Biochemist: Which surface of the target, a bacterial GIY-YIG nuclease family protein, does this nanobody cover?

Structural biologist: Mainly the helices near its C-terminus and the adjoining loops, a patch rich in alanine and flanked by basic residues. The structures and binding changes here are all computed, and none is measured.

Biochemist: The target sequence is: MSGRGKYCVYLLECCDGSYYCGITTDMEQRLRQHNAGTASRYTRGRTPVSVVTHTPHCFSKGAALQLECAIKKCPRHKKTAAVKAACIQR

The starting nanobody, numbered sequentially rather than by an antibody scheme, is: EVQLVESGGGLVQTGGSLRLSCTASGSLSRFLFMGWYRQVPGTQYELVAGIWDSGFAIYEDSVKGRFTISRDNAKNTLYLQMNSLKPEDTGMYYCAGKRKGSSSGSWGQGTQVTVSS

Predicted complex (target, then binder):
């Protein structure tokens, strides 16, 4: 299984076509929280949301927050490629 | 296919320093993101440090302030300067990156870092 306590960085597509970037230790649980309206004010008004992509769970919280920050600054059309660039899994 | 070759690992005492190098057979500029990953046997890989082609770097919490990632595109080499080493830093260290447009990552064979008390 993945590293306990390790984070992934994820990208969601909201029902209005907008993107949401976040971090989590449990992608499945976090997606359920978003769709239940208990995760973020942004996505609460834009459910249902779906996962576009997410990194492996190989980041400390601080590293994941640093990566999340970089992704949020990207133009929308580059966000998916930016997250996928960090998906270096064997 | 770009090959990545790590060097610079070894045995060092607590508090010591090592500098890891990763030389690419092709241009480093083709990698949007590169990183150093480590694995202790029986565990998953964890990102130790990563760097974007812009030079923006990210670090695993326990190494921040002690390790520095850098890249030298002229030498096609990625570096990891490791200072104030601790036994917990022991592991196999891999250089890895994903080229722009590629569906899979390139990984080196690894270099062993062992930090003794």
């Amino acid at each position: 299984m993945s590293g306990r306590g390790k984070y992934c960085v994820y990208l969601l597509e909201c029902c209005d076509g907008s993107y949401y970037c976040g971090i989590t230790t449990d992608m499945e649980q976090r997606l359920r929280q978003h769709n239940a309206g208990t995760a973020s004010r942004y996505t609460r008004g834009r459910t249902p949301v779906s996962v576009v992509t997410h990194t492996p769970h190989c980041f400390s919280k601080g590293a994941a927050l640093q990566l999340e920050c970089a992704i949020k600054k990207c133009p929308r059309h580059k966000k998916t490629a930016a997250v996928k660039a960090a998906c270096i899994q064997r | 296919e770009v090959q990545l070759v790590e060097s610079g690992g070894g045995l060092v005492q607590t508090g010591g320093s090592l500098r890891l190098s990763c030389t690419a057979s092709g241009s480093l500029s083709r990698f949007l993101f590169m990183g150093w990953y480590r694995q202790v046997p029986g565990t998953q890989y964890e990102l130790v440090a990563g760097i974007w082609d812009s030079g923006f770097a990210i670090y695993e919490d326990s190494v921040k302030g002690r390790f520095t990632i850098s890249r030298d595109n002229a030498k096609n080499t990625l570096y990891l300067q490791m200072n104030s080493l601790k036994p917990e830093d022991t592991g196999m260290y891999y250089c890895a990156g994903k080229r722009k447009g590629s569906s899979s990552g390139s990984w080196g064979q690894g270099t062993q870092v062992t930090v003794s008390s």

Each variant puts substitutions into the parent, the best nanobody so far. S102G/G105Y: keep or toss, binding-wise?

Structural biologist: Toss; predicted binding worsens sharply. In CDR3, S102 has no stable contact and G105 only grazes target I88. The variant has no reliable placement on the target. Tyrosine may crowd that spot, but either substitution could be responsible.

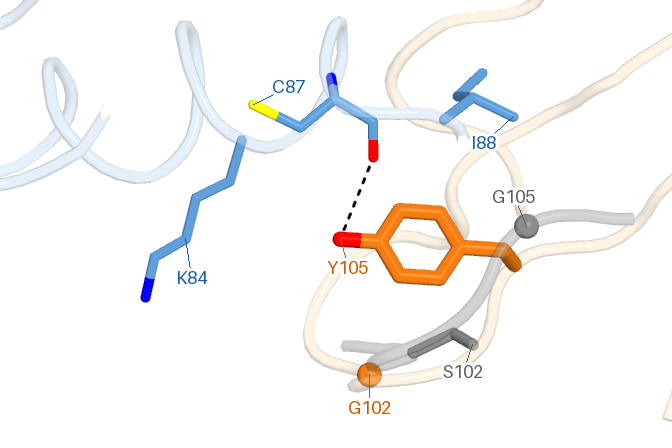
S102G/G105Y near target K84, C87 and I88, with old side chains gray, new ones orange and target residues blue. Dashes in these pictures mark polar contacts in a single prediction; some don't hold up in repeat predictions, and the text doesn't count them.

Biochemist: Could Y59F boost affinity for the target?

Structural biologist: Yes, it is predicted to, and this becomes the parent. This CDR2 residue hydrogen-bonds to target Q66 through its backbone, with or without the hydroxyl. Binder D61 gains a bond to the backbone of target A63, while binder I58 loses contact with target F59. The benefit may be indirect.

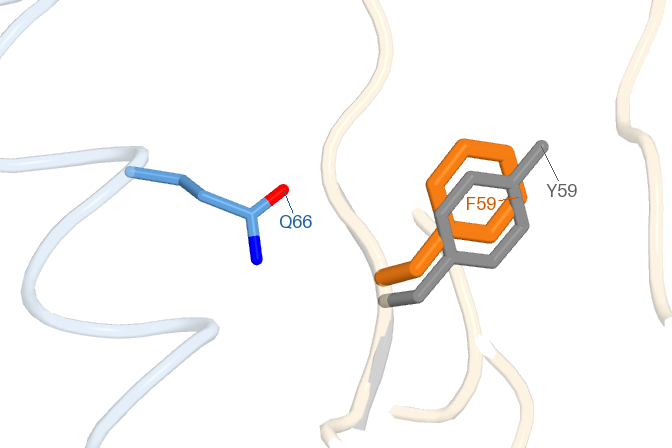
Y59F beside target Q66.

Biochemist: Is binding gained or reduced with L32Q/K98R?

Structural biologist: Neither; it is computed to be about unchanged, so the parent stays. In CDR1, glutamine rests on target A85 as leucine does. In CDR3, arginine keeps lysine's hydrogen bond to the backbone of target K84 and also leans against that residue. Binder D61 loses its bond to target A63.

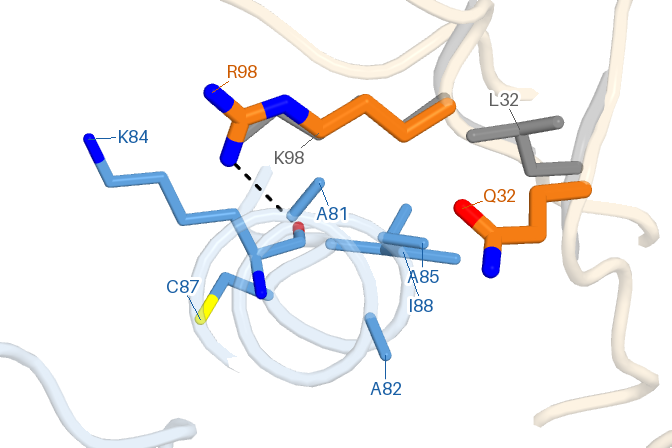
L32Q/K98R near target A81, K84, A85 and I88.

Biochemist: Does F33S cost us anything in binding?

Structural biologist: Yes, a great deal of predicted binding is lost. The CDR1 phenylalanine covers target A85, A86 and I88. Serine reaches only A85, and its new hydrogen bond to that backbone apparently cannot replace the buried nonpolar surface.

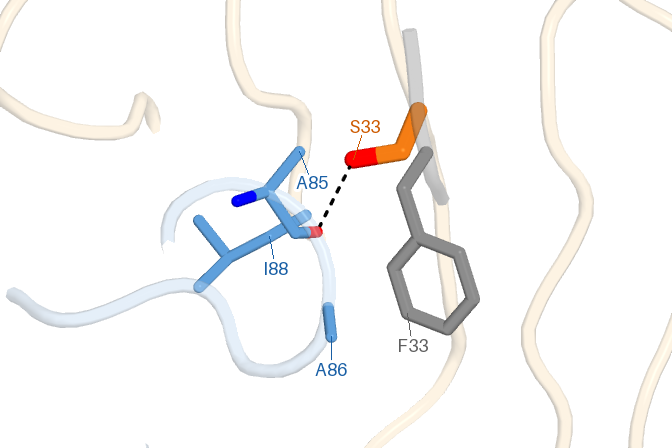
F33S facing target A85, A86 and I88.

Biochemist: F33L/G97S: keep or toss?

Structural biologist: Toss; modelled binding is much worse. Leucine retains target A86 and I88 but misses A85, while CDR3 position 97 just brushes I88 either way. Binder F59 loses its bond to target Q66, and framework W107 lets go of target Q89. The missing ring is a plausible cause, though G97S may contribute.

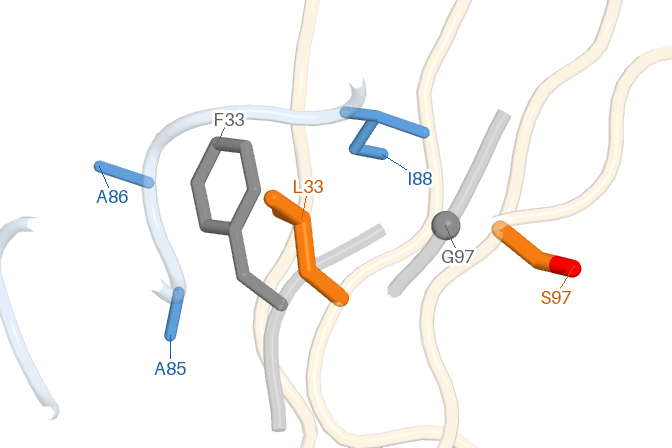
F33L/G97S near target A85, A86 and I88.

Biochemist: Could I58Y/F59Y strengthen binding?

Structural biologist: No, a steep drop is predicted. In the parent's CDR2, I58 lies against target Q66 and L67, and F59 bonds to Q66; the variant cannot be positioned with confidence. Since the starting design accommodates Y59, I suspect the bulky tyrosine at 58.

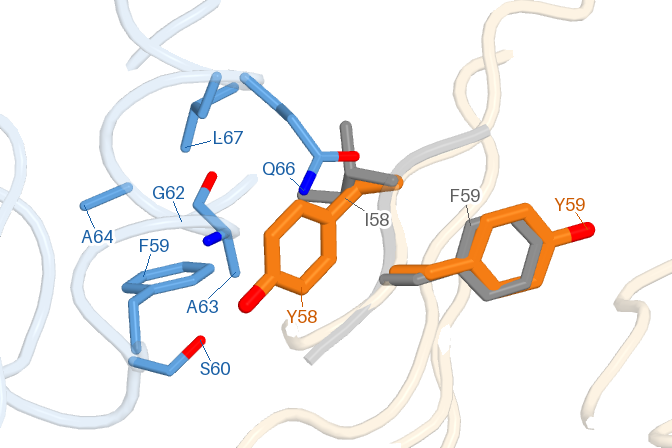
I58Y/F59Y laid onto the parent's pose, near target A63, Q66 and L67.

Biochemist: Is binding gained or reduced with F56I/I58S?

Structural biologist: Greatly reduced, by prediction, and the binding geometry becomes uncertain. The parent's F56 covers target A70, next to I58 on target Q66 and L67. Shrinking both probably strips too much nonpolar surface from CDR2, but their shares can't be separated.

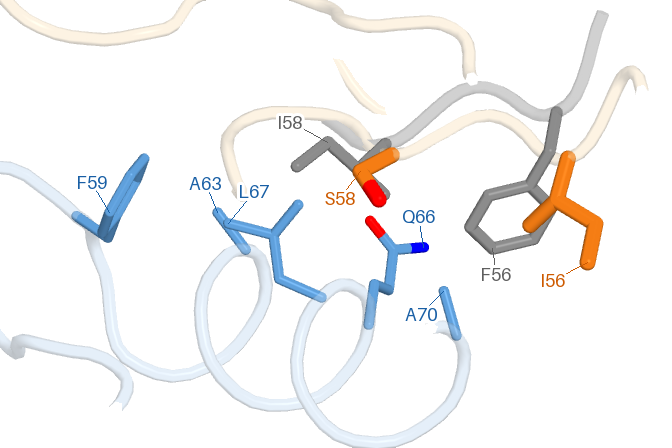
F56I/I58S near target Q66, L67 and A70.

Biochemist: Does W52Y/K98S cost us anything?

Structural biologist: No, it gains predicted binding and becomes the parent. In CDR2, tryptophan contacts target L67, A82 and A85; tyrosine contacts L67, A70 and A82, and hydrogen-bonds to the A82 backbone. At 98, serine trades the backbone bond to target K84 for one to A85, and nestles against A85 and I88. Framework bonds to target K6 and C58 disappear. Both new residues may suit this alanine-rich surface, where the backbone is within reach, but neither earns the credit alone.

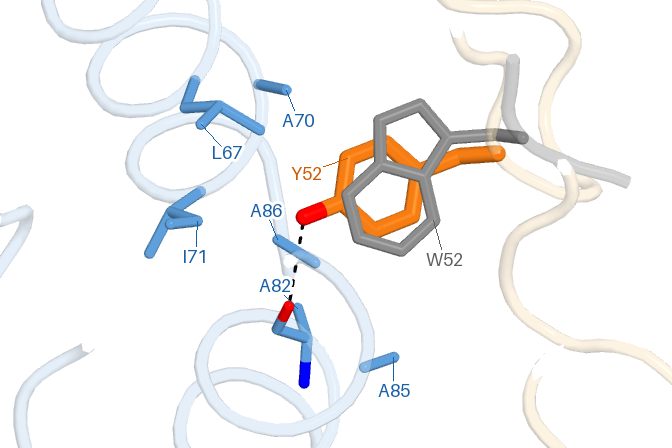
W52Y among target L67, A70, A82 and A85.

Biochemist: I58V/F59Y: keep or toss?

Structural biologist: Either, as predicted binding is essentially unaffected; we stay with the parent. Valine touches target A63, Q66 and L67 just as isoleucine does, and the backbone bond from position 59 to Q66 persists. Phenylalanine's earlier advantage may therefore depend on context.

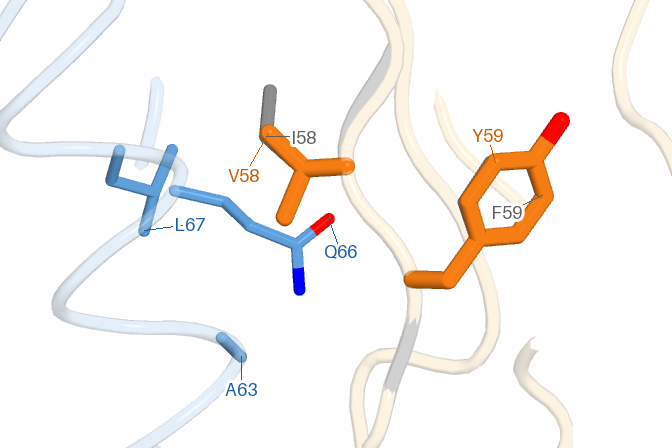
I58V/F59Y beside target A63, Q66 and L67.

Biochemist: Could Y52M boost affinity?

Structural biologist: No, it is expected to reduce it. Methionine still touches target A82, but gives up L67, A70 and the hydrogen bond. A flexible chain probably spans the gap between these helices less well than a ring.

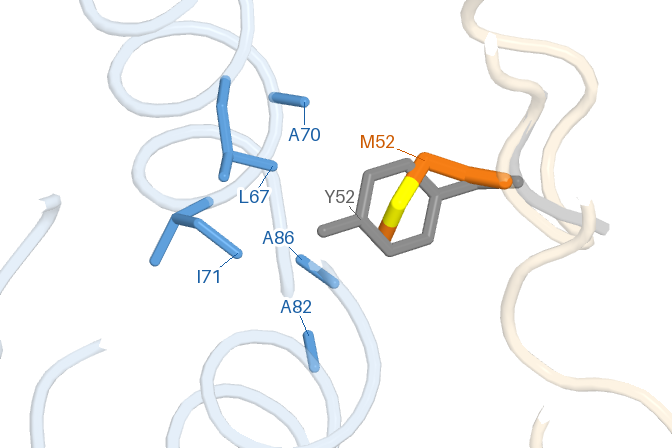
Y52M among target L67, A70 and A82.

Biochemist: Is binding gained or reduced with G97P/G101I?

Structural biologist: Heavily reduced in the prediction. These CDR3 glycines skim target I88 and A81, respectively, and neither replacement makes a lasting contact. The nanobody shifts, with F33 leaving target A86, and A96 and S98 leaving target I88. The loop may need glycine's small size or backbone freedom at one or both positions.

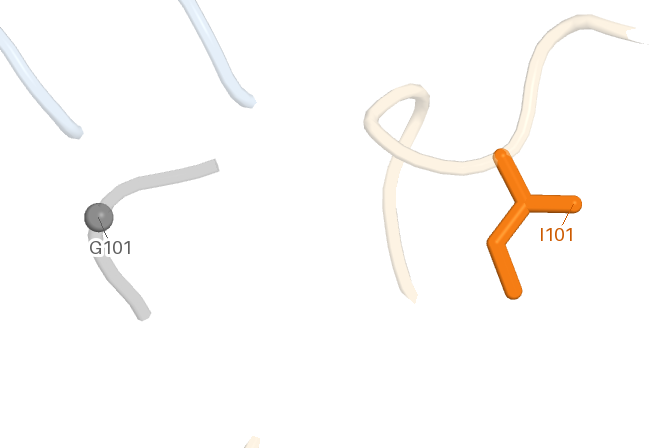
G101I with the old binder laid onto the new pose, and no target residue close enough to draw.

Biochemist: Does Y52I cost us anything?

Structural biologist: Yes, modelled binding falls. Tyrosine's hydrogen bond and close contacts give way to glancing touches on target A70 and C74, and binder I58 and D61 both lose target A63. Being hydrophobic is apparently not enough here.

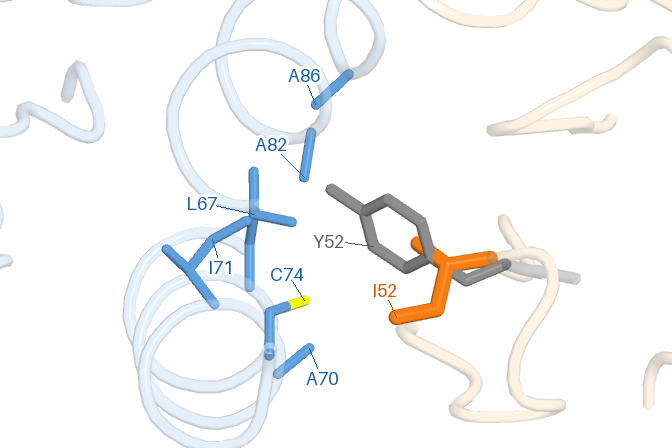
Y52I near target L67, A70, C74 and A82.

Biochemist: S98D/K100E: keep or toss?

Structural biologist: Keep; predicted binding improves, making this the parent. Aspartate stays against target A85 and I88 without serine's hydrogen bond, and CDR3 position 100 has no persistent contact before or after. Elsewhere, binder D53 gains a salt bridge with target K78, and framework Y37 bonds to the I88 backbone. Added negative charge may suit this basic region, though neither new residue forms a salt bridge itself.

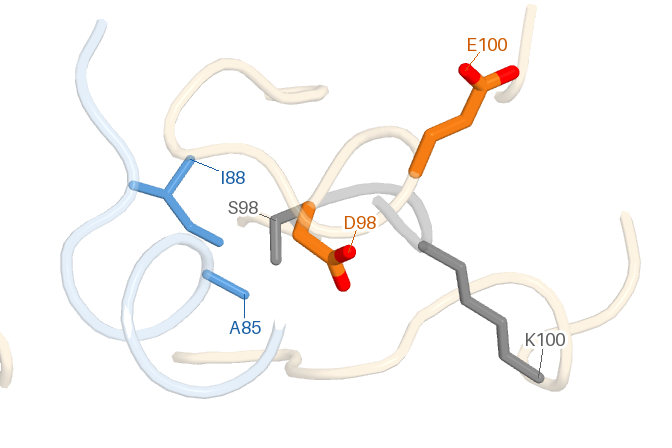
S98D/K100E near target A85 and I88.

Biochemist: Could I58T strengthen binding?

Structural biologist: No, it is predicted to weaken it. Threonine keeps target Q66 and L67, but exchanges the nonpolar contact with A63 for a hydrogen bond to its backbone. Binder D53 also loses target K78. Since similarly sized valine is tolerated alongside F59Y, polarity is the likelier problem.

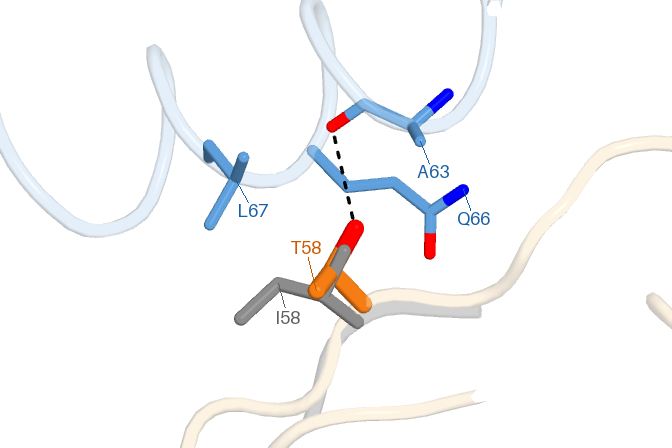
I58T beside target A63, Q66 and L67.

Biochemist: Is binding gained or reduced with L32Y/F33V?

Structural biologist: Reduced, by a large computed margin. Tyrosine adds target A85 to leucine's contacts with A81 and A82. Valine reaches A85 and I88 but loses phenylalanine's hold on A86, and the salt bridge to target K78 goes. This fits a need for the ring at 33, although L32Y may share the blame.

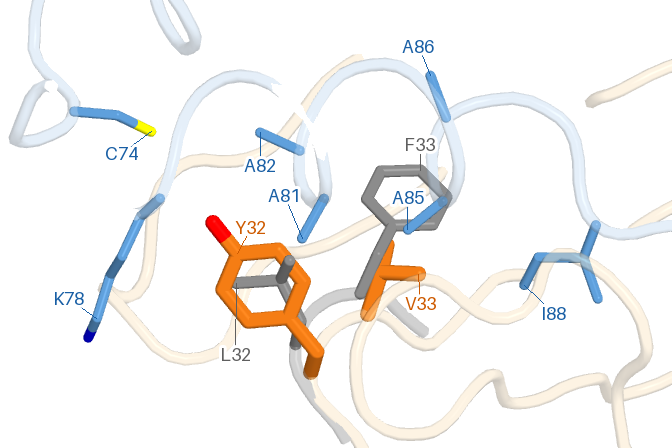
L32Y/F33V near target A81, A82, A85, A86 and I88.

Biochemist: Does S102T cost us anything?

Structural biologist: No cost; predicted binding holds about level, and the parent is retained. Serine only brushes target K84 and A85, and threonine makes no consistent contact, so there seems little to lose. Neighboring S103 picks up a bond to the backbone of target K84.

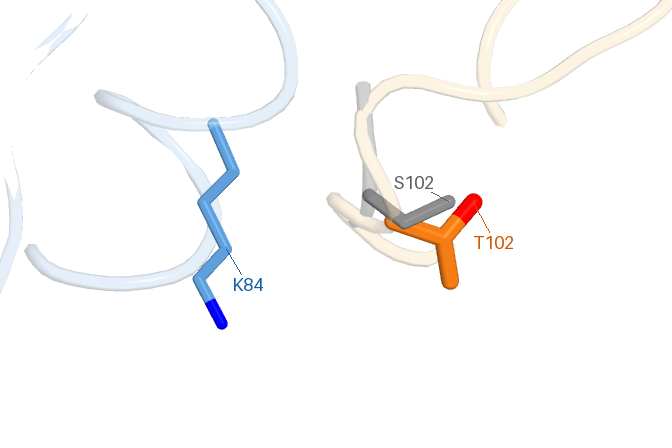
S102T near target K84.

Biochemist: D98R/G105D: keep or toss?

Structural biologist: Either; modelled binding hardly moves, so the parent stands. Arginine loosens aspartate's contacts with target A85 and I88, while position 105 goes from grazing I88 to resting on it. Framework Y37 and Y45 lose hydrogen bonds to target I88 and R90, respectively. An acid at 98 seems dispensable, at least with one added at 105.

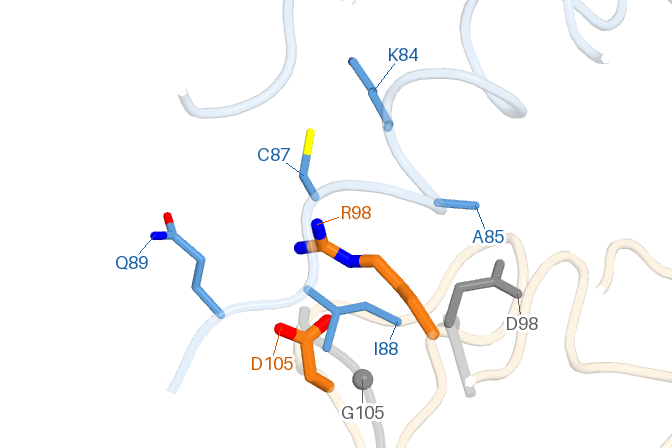
D98R/G105D near target K84, A85, I88 and Q89.

Biochemist: Could Y52A boost affinity?

Structural biologist: No, predicted binding drops steeply, and no dependable arrangement of the complex emerges. Alanine presumably leaves a hollow where tyrosine bridges target L67, A70 and A82.

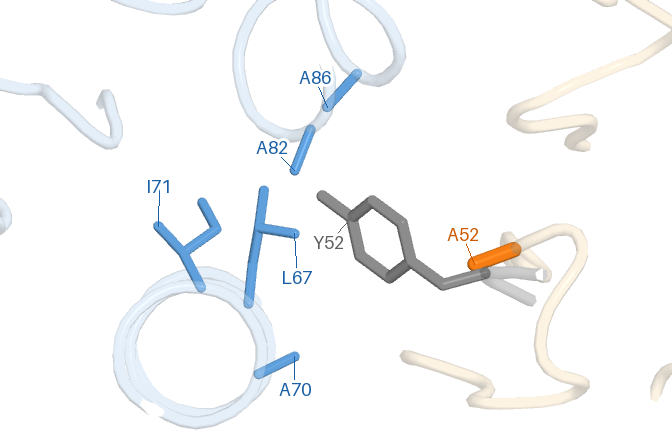
Y52A among target L67, A70 and A82.

Biochemist: Which design comes out best overall?

Structural biologist: The one carrying W52Y/Y59F/K98D/K100E relative to the start. It is predicted to bind far better, with a confidently modelled interface.

Its sequence is: EVQLVESGGGLVQTGGSLRLSCTASGSLSRFLFMGWYRQVPGTQYELVAGIYDSGFAIFEDSVKGRFTISRDNAKNTLYLQMNSLKPEDTGMYYCAGDREGSSSGSWGQGTQVTVSS

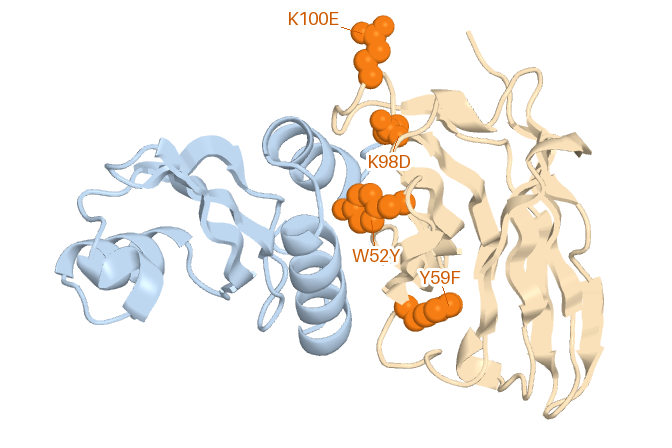
The final complex, with the target pale blue, the binder pale orange and side chains that differ from the start as orange spheres.

Biochemist: So what does this target want from a binder?

Structural biologist: The predictions favor aromatic rings over its alanine-rich helices: F33 on target A85 and A86, and Y52 across target L67, A70 and A82, with a hydrogen bond to the A82 backbone. F56 covers target C69, A70 and K73, though it is never changed alone. Position 58 suits a branched nonpolar residue, isoleucine or valine, against target A63, Q66 and L67. Position 59 bonds through its backbone, with phenylalanine favored in one setting.

Around that core, binder D53 pairs with target K78, D61 bonds to target S60, G62 and A63, and framework Y37, Y45 and W107 hold the target's tail from I88 to R90. Positions 98 and 102 are more forgiving, and a more acidic CDR3 may help.

The predictions argue against nonaromatic residues at 33 or 52 and a polar one at 58, even when a new hydrogen bond appears. More tentatively, since the evidence comes from paired substitutions, avoid a large ring at 58 or 105, and avoid stiffening or enlarging the glycines at 97 and 101.